# Reading an antibody interface with ISG20L2

The target is the exonuclease domain of human ISG20L2 (UniProt Q9H9L3): PRKMVAIDCEMVGTGPKGHVSSLARCSIVNYNGDVLYDEYILPPCHIVDYRTRWSGIRKQHMVNATPFKIARGQILKILTGKIVVGHAIHNDFKALQYFHPKSLTRDTSHIPPLNRKADCPENATMSLKHLTKKLLNRDIQVGKSGHSSVEDAQATMELYKLVEVEWEEHLARNPP

The starting binder is an antibody Fv with heavy (HC) and light (LC) chains: VH: QVQLVQSGAEVKKPGASVKVSCKASGYTFTNYYMHWVRQAPGQGLEWVGWIEPDSGGTQYAQKFEGRVTMTRDTSISTAYMELSRLRSDDTAVYYCARGDYSYGYEFDLWGRGTLVTVSS VL: QAVLTQPPSVSGAPGQRVTISCTGSSSNIGAAYEVYWYQQLPGTAPKLLIYFNNHRPSGVPDRFSGSKSGTSASLAITGLQAEDEADYYCQSYDISLLAWVFGGGTQLTVL

This is the structural model for those sequences.
Amino acid sequence: PRKMVAIDCEMVGTGPKGHVSSLARCSIVNYNGDVLYDEYILPPCHIVDYRTRWSGIRKQHMVNATPFKIARGQILKILTGKIVVGHAIHNDFKALQYFHPKSLTRDTSHIPPLNRKADCPENATMSLKHLTKKLLNRDIQVGKSGHSSVEDAQATMELYKLVEVEWEEHLARNPP
Amino acid sequence: QVQLVQSGAEVKKPGASVKVSCKASGYTFTNYYMHWVRQAPGQGLEWVGWIEPDSGGTQYAQKFEGRVTMTRDTSISTAYMELSRLRSDDTAVYYCARGDYSYGYEFDLWGRGTLVTVSS
Amino acid sequence: QAVLTQPPSVSGAPGQRVTISCTGSSSNIGAAYEVYWYQQLPGTAPKLLIYFNNHRPSGVPDRFSGSKSGTSASLAITGLQAEDEADYYCQSYDISLLAWVFGGGTQLTVL
Repeated sequence: PRKMVAIDCEMVGTGPKGHVSSLARCSIVNYNGDVLYDEYILPPCHIVDYRTRWSGIRKQHMVNATPFKIARGQILKILTGKIVVGHAIHNDFKALQYFHPKSLTRDTSHIPPLNRKADCPENATMSLKHLTKKLLNRDIQVGKSGHSSVEDAQATMELYKLVEVEWEEHLARNPP
Repeated sequence: QVQLVQSGAEVKKPGASVKVSCKASGYTFTNYYMHWVRQAPGQGLEWVGWIEPDSGGTQYAQKFEGRVTMTRDTSISTAYMELSRLRSDDTAVYYCARGDYSYGYEFDLWGRGTLVTVSS
Repeated sequence: QAVLTQPPSVSGAPGQRVTISCTGSSSNIGAAYEVYWYQQLPGTAPKLLIYFNNHRPSGVPDRFSGSKSGTSASLAITGLQAEDEADYYCQSYDISLLAWVFGGGTQLTVL
């Protein structure tokens, strides 16, 4: 499993009062940051709140969006057998209704050496925006149009590379 | 304290439907998936499906697609499994079990089971 | 039949070591999915015995151990006791089925 990808998803509000998060966009990049997948996804239930300020999702994006089950099949073909990197990645897997092997999962929100490089408490959960600014000297999620899942996936991969050697050795010594 | 309490045994005729309930207590119902697993007399465990209580999203084993419906009522922390068009080989104990959705599933808490008998 | 294959029965004398195999495929154990083991005493619900291949929940004696290699897993029980007489099931996730899958179960008899 030497191949590695990074994933980021955007959610919309479904269910009562729009409080449930449902997948509406997914972006996957390879180790070099090249886009392998970037699609708008139509949730299987009614969208109550597009959450556009954060998600970047608008009604027009859903008109020709890929239905959820089809999109999930496409995404799983890409993820199978790979190390998957994300930020608070359990939310992405929950939105996909999918479980990736724990031994092949990397969560940049829970890597103590990464926090240490950013001069943050090792056990704190830091935002992707914060880590990216501190460690990559880059501003992401800028403006009022919502987040870009491509931009966020690319930033996530770059952050992981900063600690990849150390963290992979740690995981080899301390398997889940 | 932390437990899953299931509804009582049911006897049904072929072609009928059954709805089994599973009430959670002692933990936050919407933080865990709820699975249903059945066991026919003298047989092994068979996964039926799961429901995510906060979204109501479900996934069923292919064998049960079209015959099973899983629902929940978050106001009373209760999950339900309904199986329709019952056959004699649906006779089994039906268990609910919770699972952690973060990084994998641990069926660490099980109900005591509900015997469903389908008599021909 | 069951997606994961287990021997139907194993036996051992008190104090001995027994192992129970669990054979999967490239779509489950071979895709790096973790293996779980359950003990089911007669007339009771299954109880989690091993999670994440080789971890024991609080209260499970250290004479129970798990391992995983390739497409297969194994449960070992050392210092066999009469109370260990039970059915044992392995479990994993199968990505092609998008489903949790169990082994067919192994009946352990303590002689």

The site centres on the target loop from Gln97 to Leu104, whose Phe99 lies among aromatic residues of both antibody chains. Around it are the target's helical residues Arg72, His90 and Lys94 and its C-terminal Pro175 and Pro176.

All structures and outcomes here are computed, and none comes from a binding measurement. Numbering is sequential along each chain. Antibody residues carry HC or LC, and unmarked residues belong to the target.

## The central loop and the CDR-H2 flank

What does LC E34Q do, given that LC Glu34 lies against Pro101 and Lys102 and hydrogen-bonds to the backbone of Lys102 and Ser103?

Predicted binding is far weaker than for the starting design, and no reliable pose emerges. A carboxylate probably suits these backbone groups and the nearby lysine better than a neutral amide of similar size.

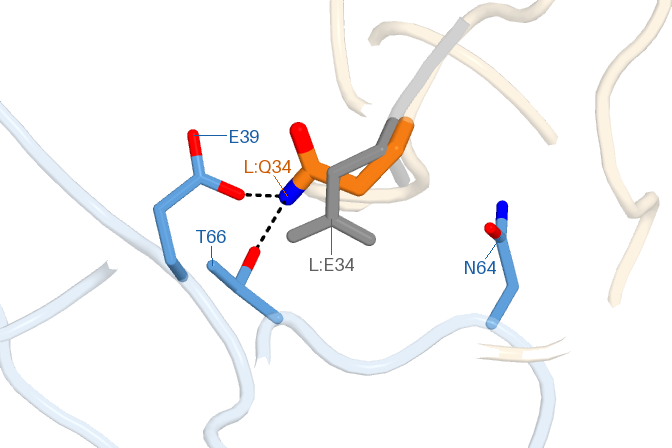
LC E34Q, with the old binder laid onto the new pose, shows the old side chain in gray, the new in orange, and target Glu39, Asn64 and Thr66 in blue. Dashes in these pictures mark polar contacts in a single prediction; the text follows the consensus of the predictions, so the two can differ.

HC Gln59 in CDR-H2 only grazes Gln97. How does HC Q59L fare?

It probably weakens predicted binding. Leucine brushes Arg72 and Gln97, HC Trp50 gains contact with Gln97, and LC Glu34 loses contact with Pro101. These mixed shifts offer no clear explanation.

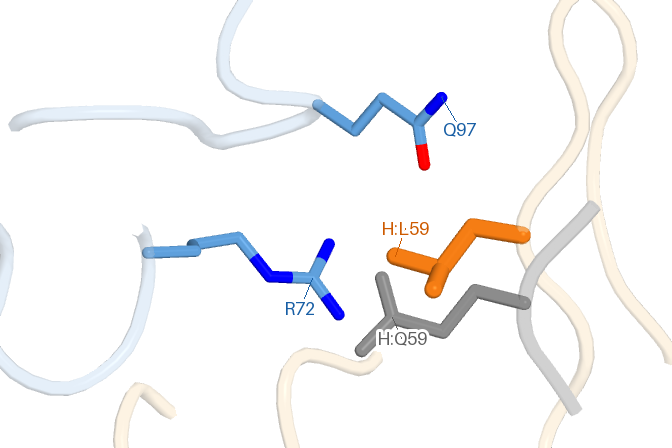
HC Q59L is shown with target Arg72 and Gln97.

LC Ala32 rests against Pro101 and Leu104, and LC Tyr93 against Phe99. What follows from LC A32Q + Y93S?

The pair is predicted to destabilize the complex severely, leaving the antibody's placement uncertain. Glutamine may crowd a space that fits alanine, or serine may leave Phe99 less covered. This round cannot separate the two.

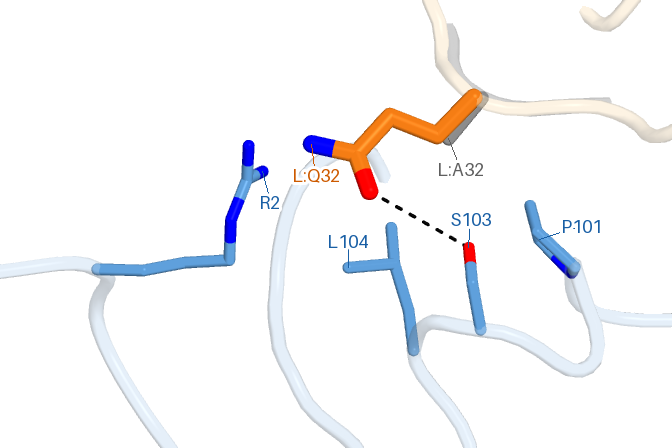
LC A32Q is shown with target Arg2, Pro101, Ser103 and Leu104.

What if HC Q59T puts a short, polar side chain where glutamine skims Gln97?

Predicted binding is about the same, so the start remains the best design so far. Threonine also just reaches Gln97. New hydrogen bonds elsewhere, including one from the HC Ser102 backbone to Lys102, may offset a lost contact between HC Trp50 and Phe99.

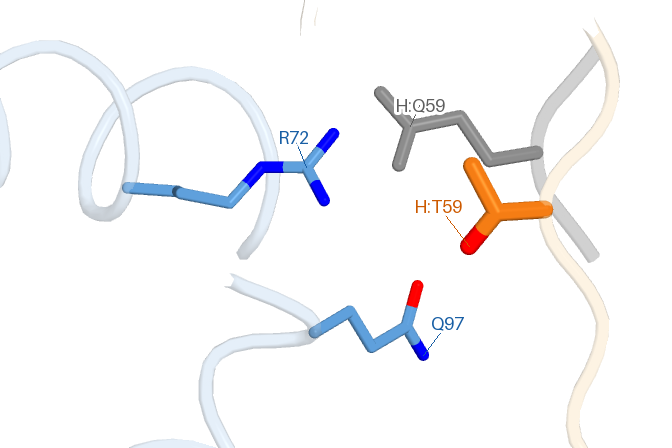
HC Q59T appears beside target Arg72 and Gln97.

And what if HC Q59F replaces that same glutamine with an aromatic ring?

Predicted binding is far stronger, and the substitution is carried forward. The ring itself only grazes Arg72, while HC Trp50 meets Gln97 and the HC Ser102 backbone bonds to Lys102. Each of those gains also occurs with leucine or threonine, so the contacts do not explain the size of the effect.

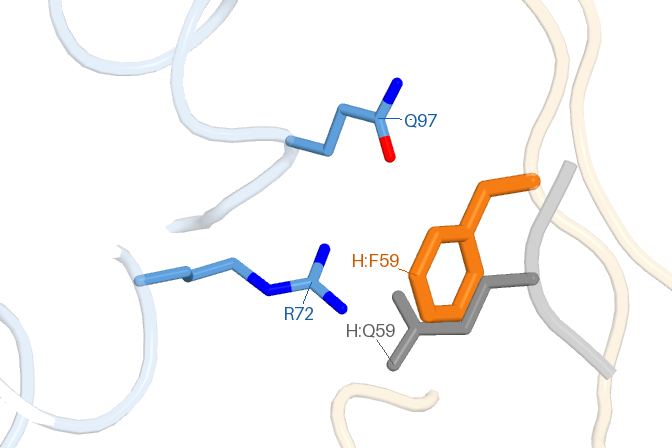
HC Q59F appears beside target Arg72 and Gln97.

## CDR-L3 and the surface it faces

LC Ile95 sits against Thr80 and Tyr98. How does LC I95T compare with the best design so far?

Predicted binding is probably weaker, and isoleucine stays. Threonine hardly reaches either residue, and HC Ser102 trades its bond to Lys102 for one to His90. A larger, nonpolar side chain likely fills this spot better.

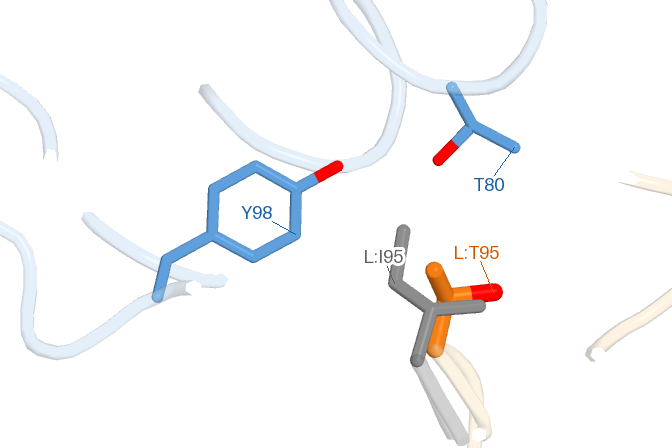
LC I95T is shown with target Thr80 and Tyr98.

LC Leu98 makes glancing contact with Arg72, Leu76 and Tyr98. What is the effect of LC L98E?

It is predicted to stabilize the complex and joins the best design so far. Glutamate forms a salt bridge with Arg72. That charge pair apparently outweighs the loss of the LC Tyr33 hydrogen bond to Tyr98 and the LC Ile95 contact with Thr80.

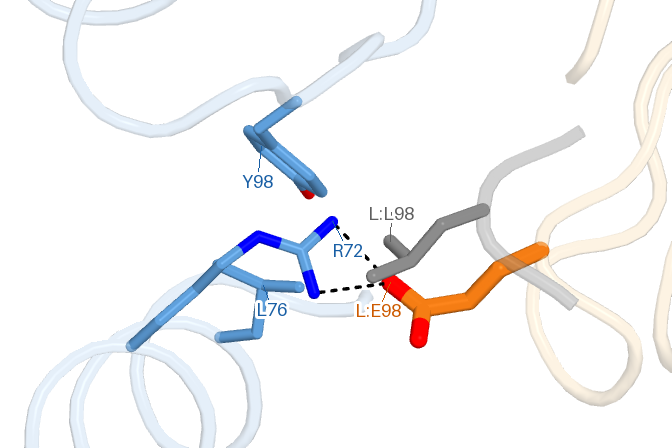
LC L98E is shown with target Arg72, Leu76 and Tyr98.

LC Trp100 presses against Phe99. What happens with LC W100V?

Predicted binding becomes much weaker. Valine holds no lasting contact with the target, and HC Trp50 also parts from Phe99. A new salt bridge from HC Glu65 to Lys69 does not make up the difference. The broad indole ring probably completes an enclosure around Phe99 that valine is too small to maintain.

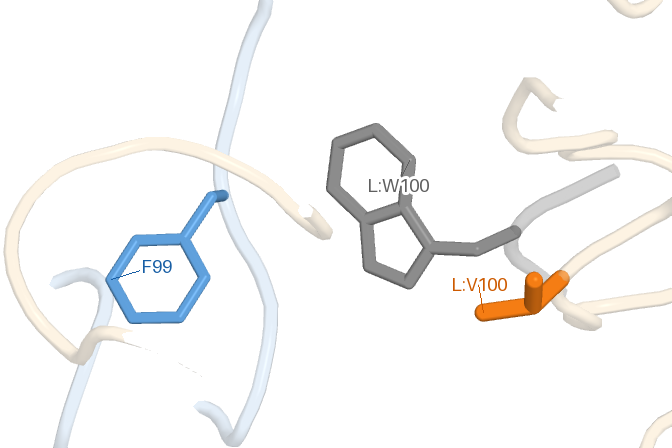
LC W100V appears beside target Phe99.

## CDR-L1 and CDR-H3 along the central loop

How does LC E34Y fare in place of the glutamate that touches Pro101 and bonds to the backbone of Lys102 and Ser103?

This substitution is predicted to destabilize the complex greatly. Tyrosine contacts Lys102, Ser103 and Pro176 and bonds to the Pro176 backbone, but the original hydrogen bonds disappear. Together with the glutamine result, this suggests a need for the carboxylate that added bulk cannot meet.

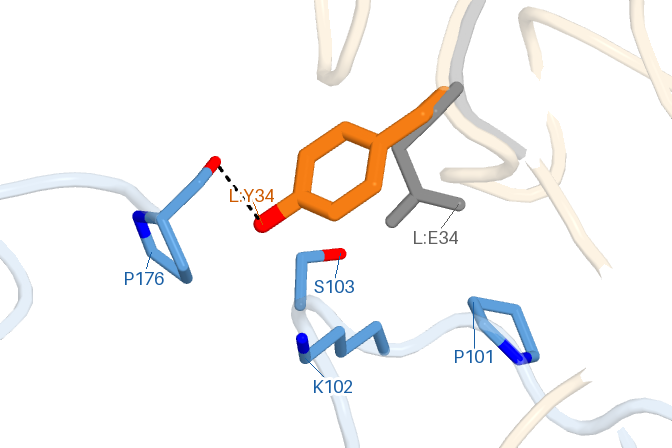
LC E34Y is shown with target Pro101, Lys102, Ser103 and Pro176.

HC Thr58 brushes Gln97, while HC Tyr101 contacts His90, Lys94 and Phe99 and makes backbone-mediated hydrogen bonds with Tyr98 and Lys102. What does HC T58Y + Y101R do?

Predicted binding hardly changes, and neither substitution is kept. HC Tyr58 has no stable target contact, and HC Arg101 lies against Lys94 despite their like charges. Gains elsewhere, such as a hydrogen bond from LC His55 to the Pro175 backbone, may compensate, but the individual effects are unresolved.

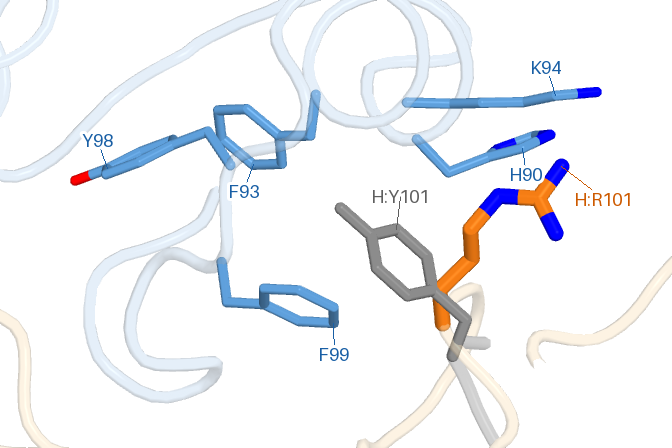
HC Y101R is shown with target His90, Phe93, Lys94, Tyr98 and Phe99.

LC Tyr33 lies along Phe99, His100 and Pro101 and hydrogen-bonds to the Phe99 backbone. What comes of LC Y33H?

Far weaker predicted binding results, with no dependable pose. Histidine is probably too short to reproduce both the tyrosine's hydrogen bond and its coverage of the loop.

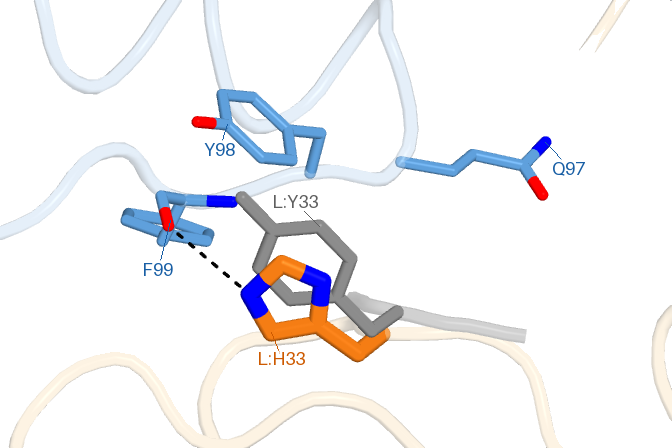
LC Y33H is shown with target Gln97, Tyr98 and Phe99, the old binder laid onto the new pose.

## Around Lys94 and the C-terminal prolines

HC Glu52 now touches Lys94 without the salt bridge it makes in the starting design, and LC His55 skims Pro175 and Pro176. What is the effect of HC E52D + LC H55K?

Predicted binding is stronger, and both substitutions are carried forward. HC Asp52 forms a salt bridge with Lys94, and LC Lys55 hydrogen-bonds to the Pro175 backbone. The shorter acid may position its charge better, and the flexible lysine may reach farther, but neither can be credited alone.

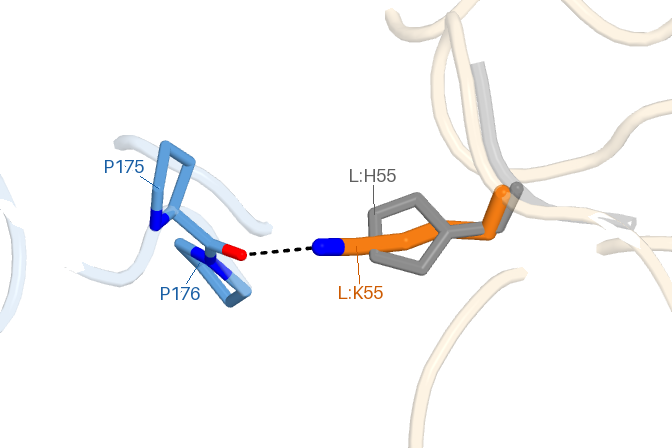
LC H55K appears beside target Pro175 and Pro176.

HC Tyr101 now contacts His90, Phe93, Lys94 and Phe99, still bonding with Tyr98 and Lys102. How does HC Y101H compare?

Predicted binding is essentially unchanged, and tyrosine stays. Histidine loses His90 and the Lys102 bond but keeps Phe93, Lys94, Phe99 and the bond to the Tyr98 backbone. The HC Tyr103 backbone picks up a bond to Lys102, which may help the smaller ring suffice.

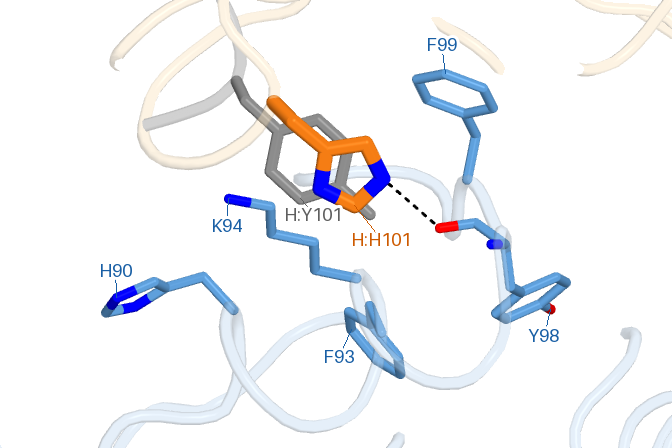
HC Y101H is shown with target His90, Phe93, Lys94, Tyr98 and Phe99.

LC Lys55 hydrogen-bonds to the Pro175 backbone. What does LC K55T do?

It is predicted to destabilize the complex. Threonine makes no persistent target contact, and HC Tyr101 loses its His90 contact and its bond to Tyr98. Reach probably matters, since lysine is longer than either threonine or the original histidine.

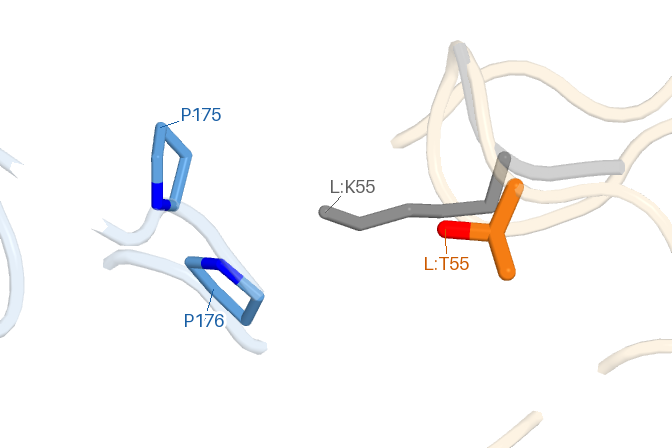
LC K55T appears beside target Pro175 and Pro176.

## The whole interface

The best design overall carries HC E52D + Q59F and LC H55K + L98E, and its predicted binding is far stronger than the start's.

Its sequence is: VH: QVQLVQSGAEVKKPGASVKVSCKASGYTFTNYYMHWVRQAPGQGLEWVGWIDPDSGGTFYAQKFEGRVTMTRDTSISTAYMELSRLRSDDTAVYYCARGDYSYGYEFDLWGRGTLVTVSS VL: QAVLTQPPSVSGAPGQRVTISCTGSSSNIGAAYEVYWYQQLPGTAPKLLIYFNNKRPSGVPDRFSGSKSGTSASLAITGLQAEDEADYYCQSYDISLEAWVFGGGTQLTVL

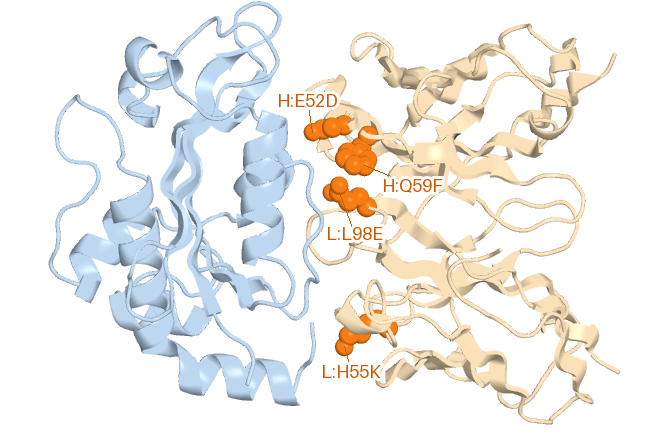
The final complex shows the target in pale blue and the binder in pale orange, with side chains that differ from the start as orange spheres.

At the centre, the predictions favor large aromatic side chains around Phe99, especially LC Tyr33 and LC Trp100, and the carboxylate of LC Glu34 against the backbone of Lys102 and Ser103. HC Tyr33, HC Trp50, HC Tyr105 and LC Tyr93 also line the Phe99 enclosure, though none is tested alone. HC Tyr101 makes extensive contacts yet can be exchanged for histidine.

At the rim, they favor acids facing the target's basic residues: LC Glu98 at Arg72 and, on evidence from a paired substitution, HC Asp52 at Lys94. They also favor a long hydrogen-bond donor, LC Lys55, at Pro175, and probably the nonpolar LC Ile95 at Tyr98. HC Phe59 is strongly preferred, for reasons the contacts leave open.

The predictions argue against shrinking LC Tyr33 or LC Trp100, replacing LC Glu34 with a neutral residue, shortening LC Lys55 to threonine, or enlarging LC Ala32 while removing the ring of LC Tyr93.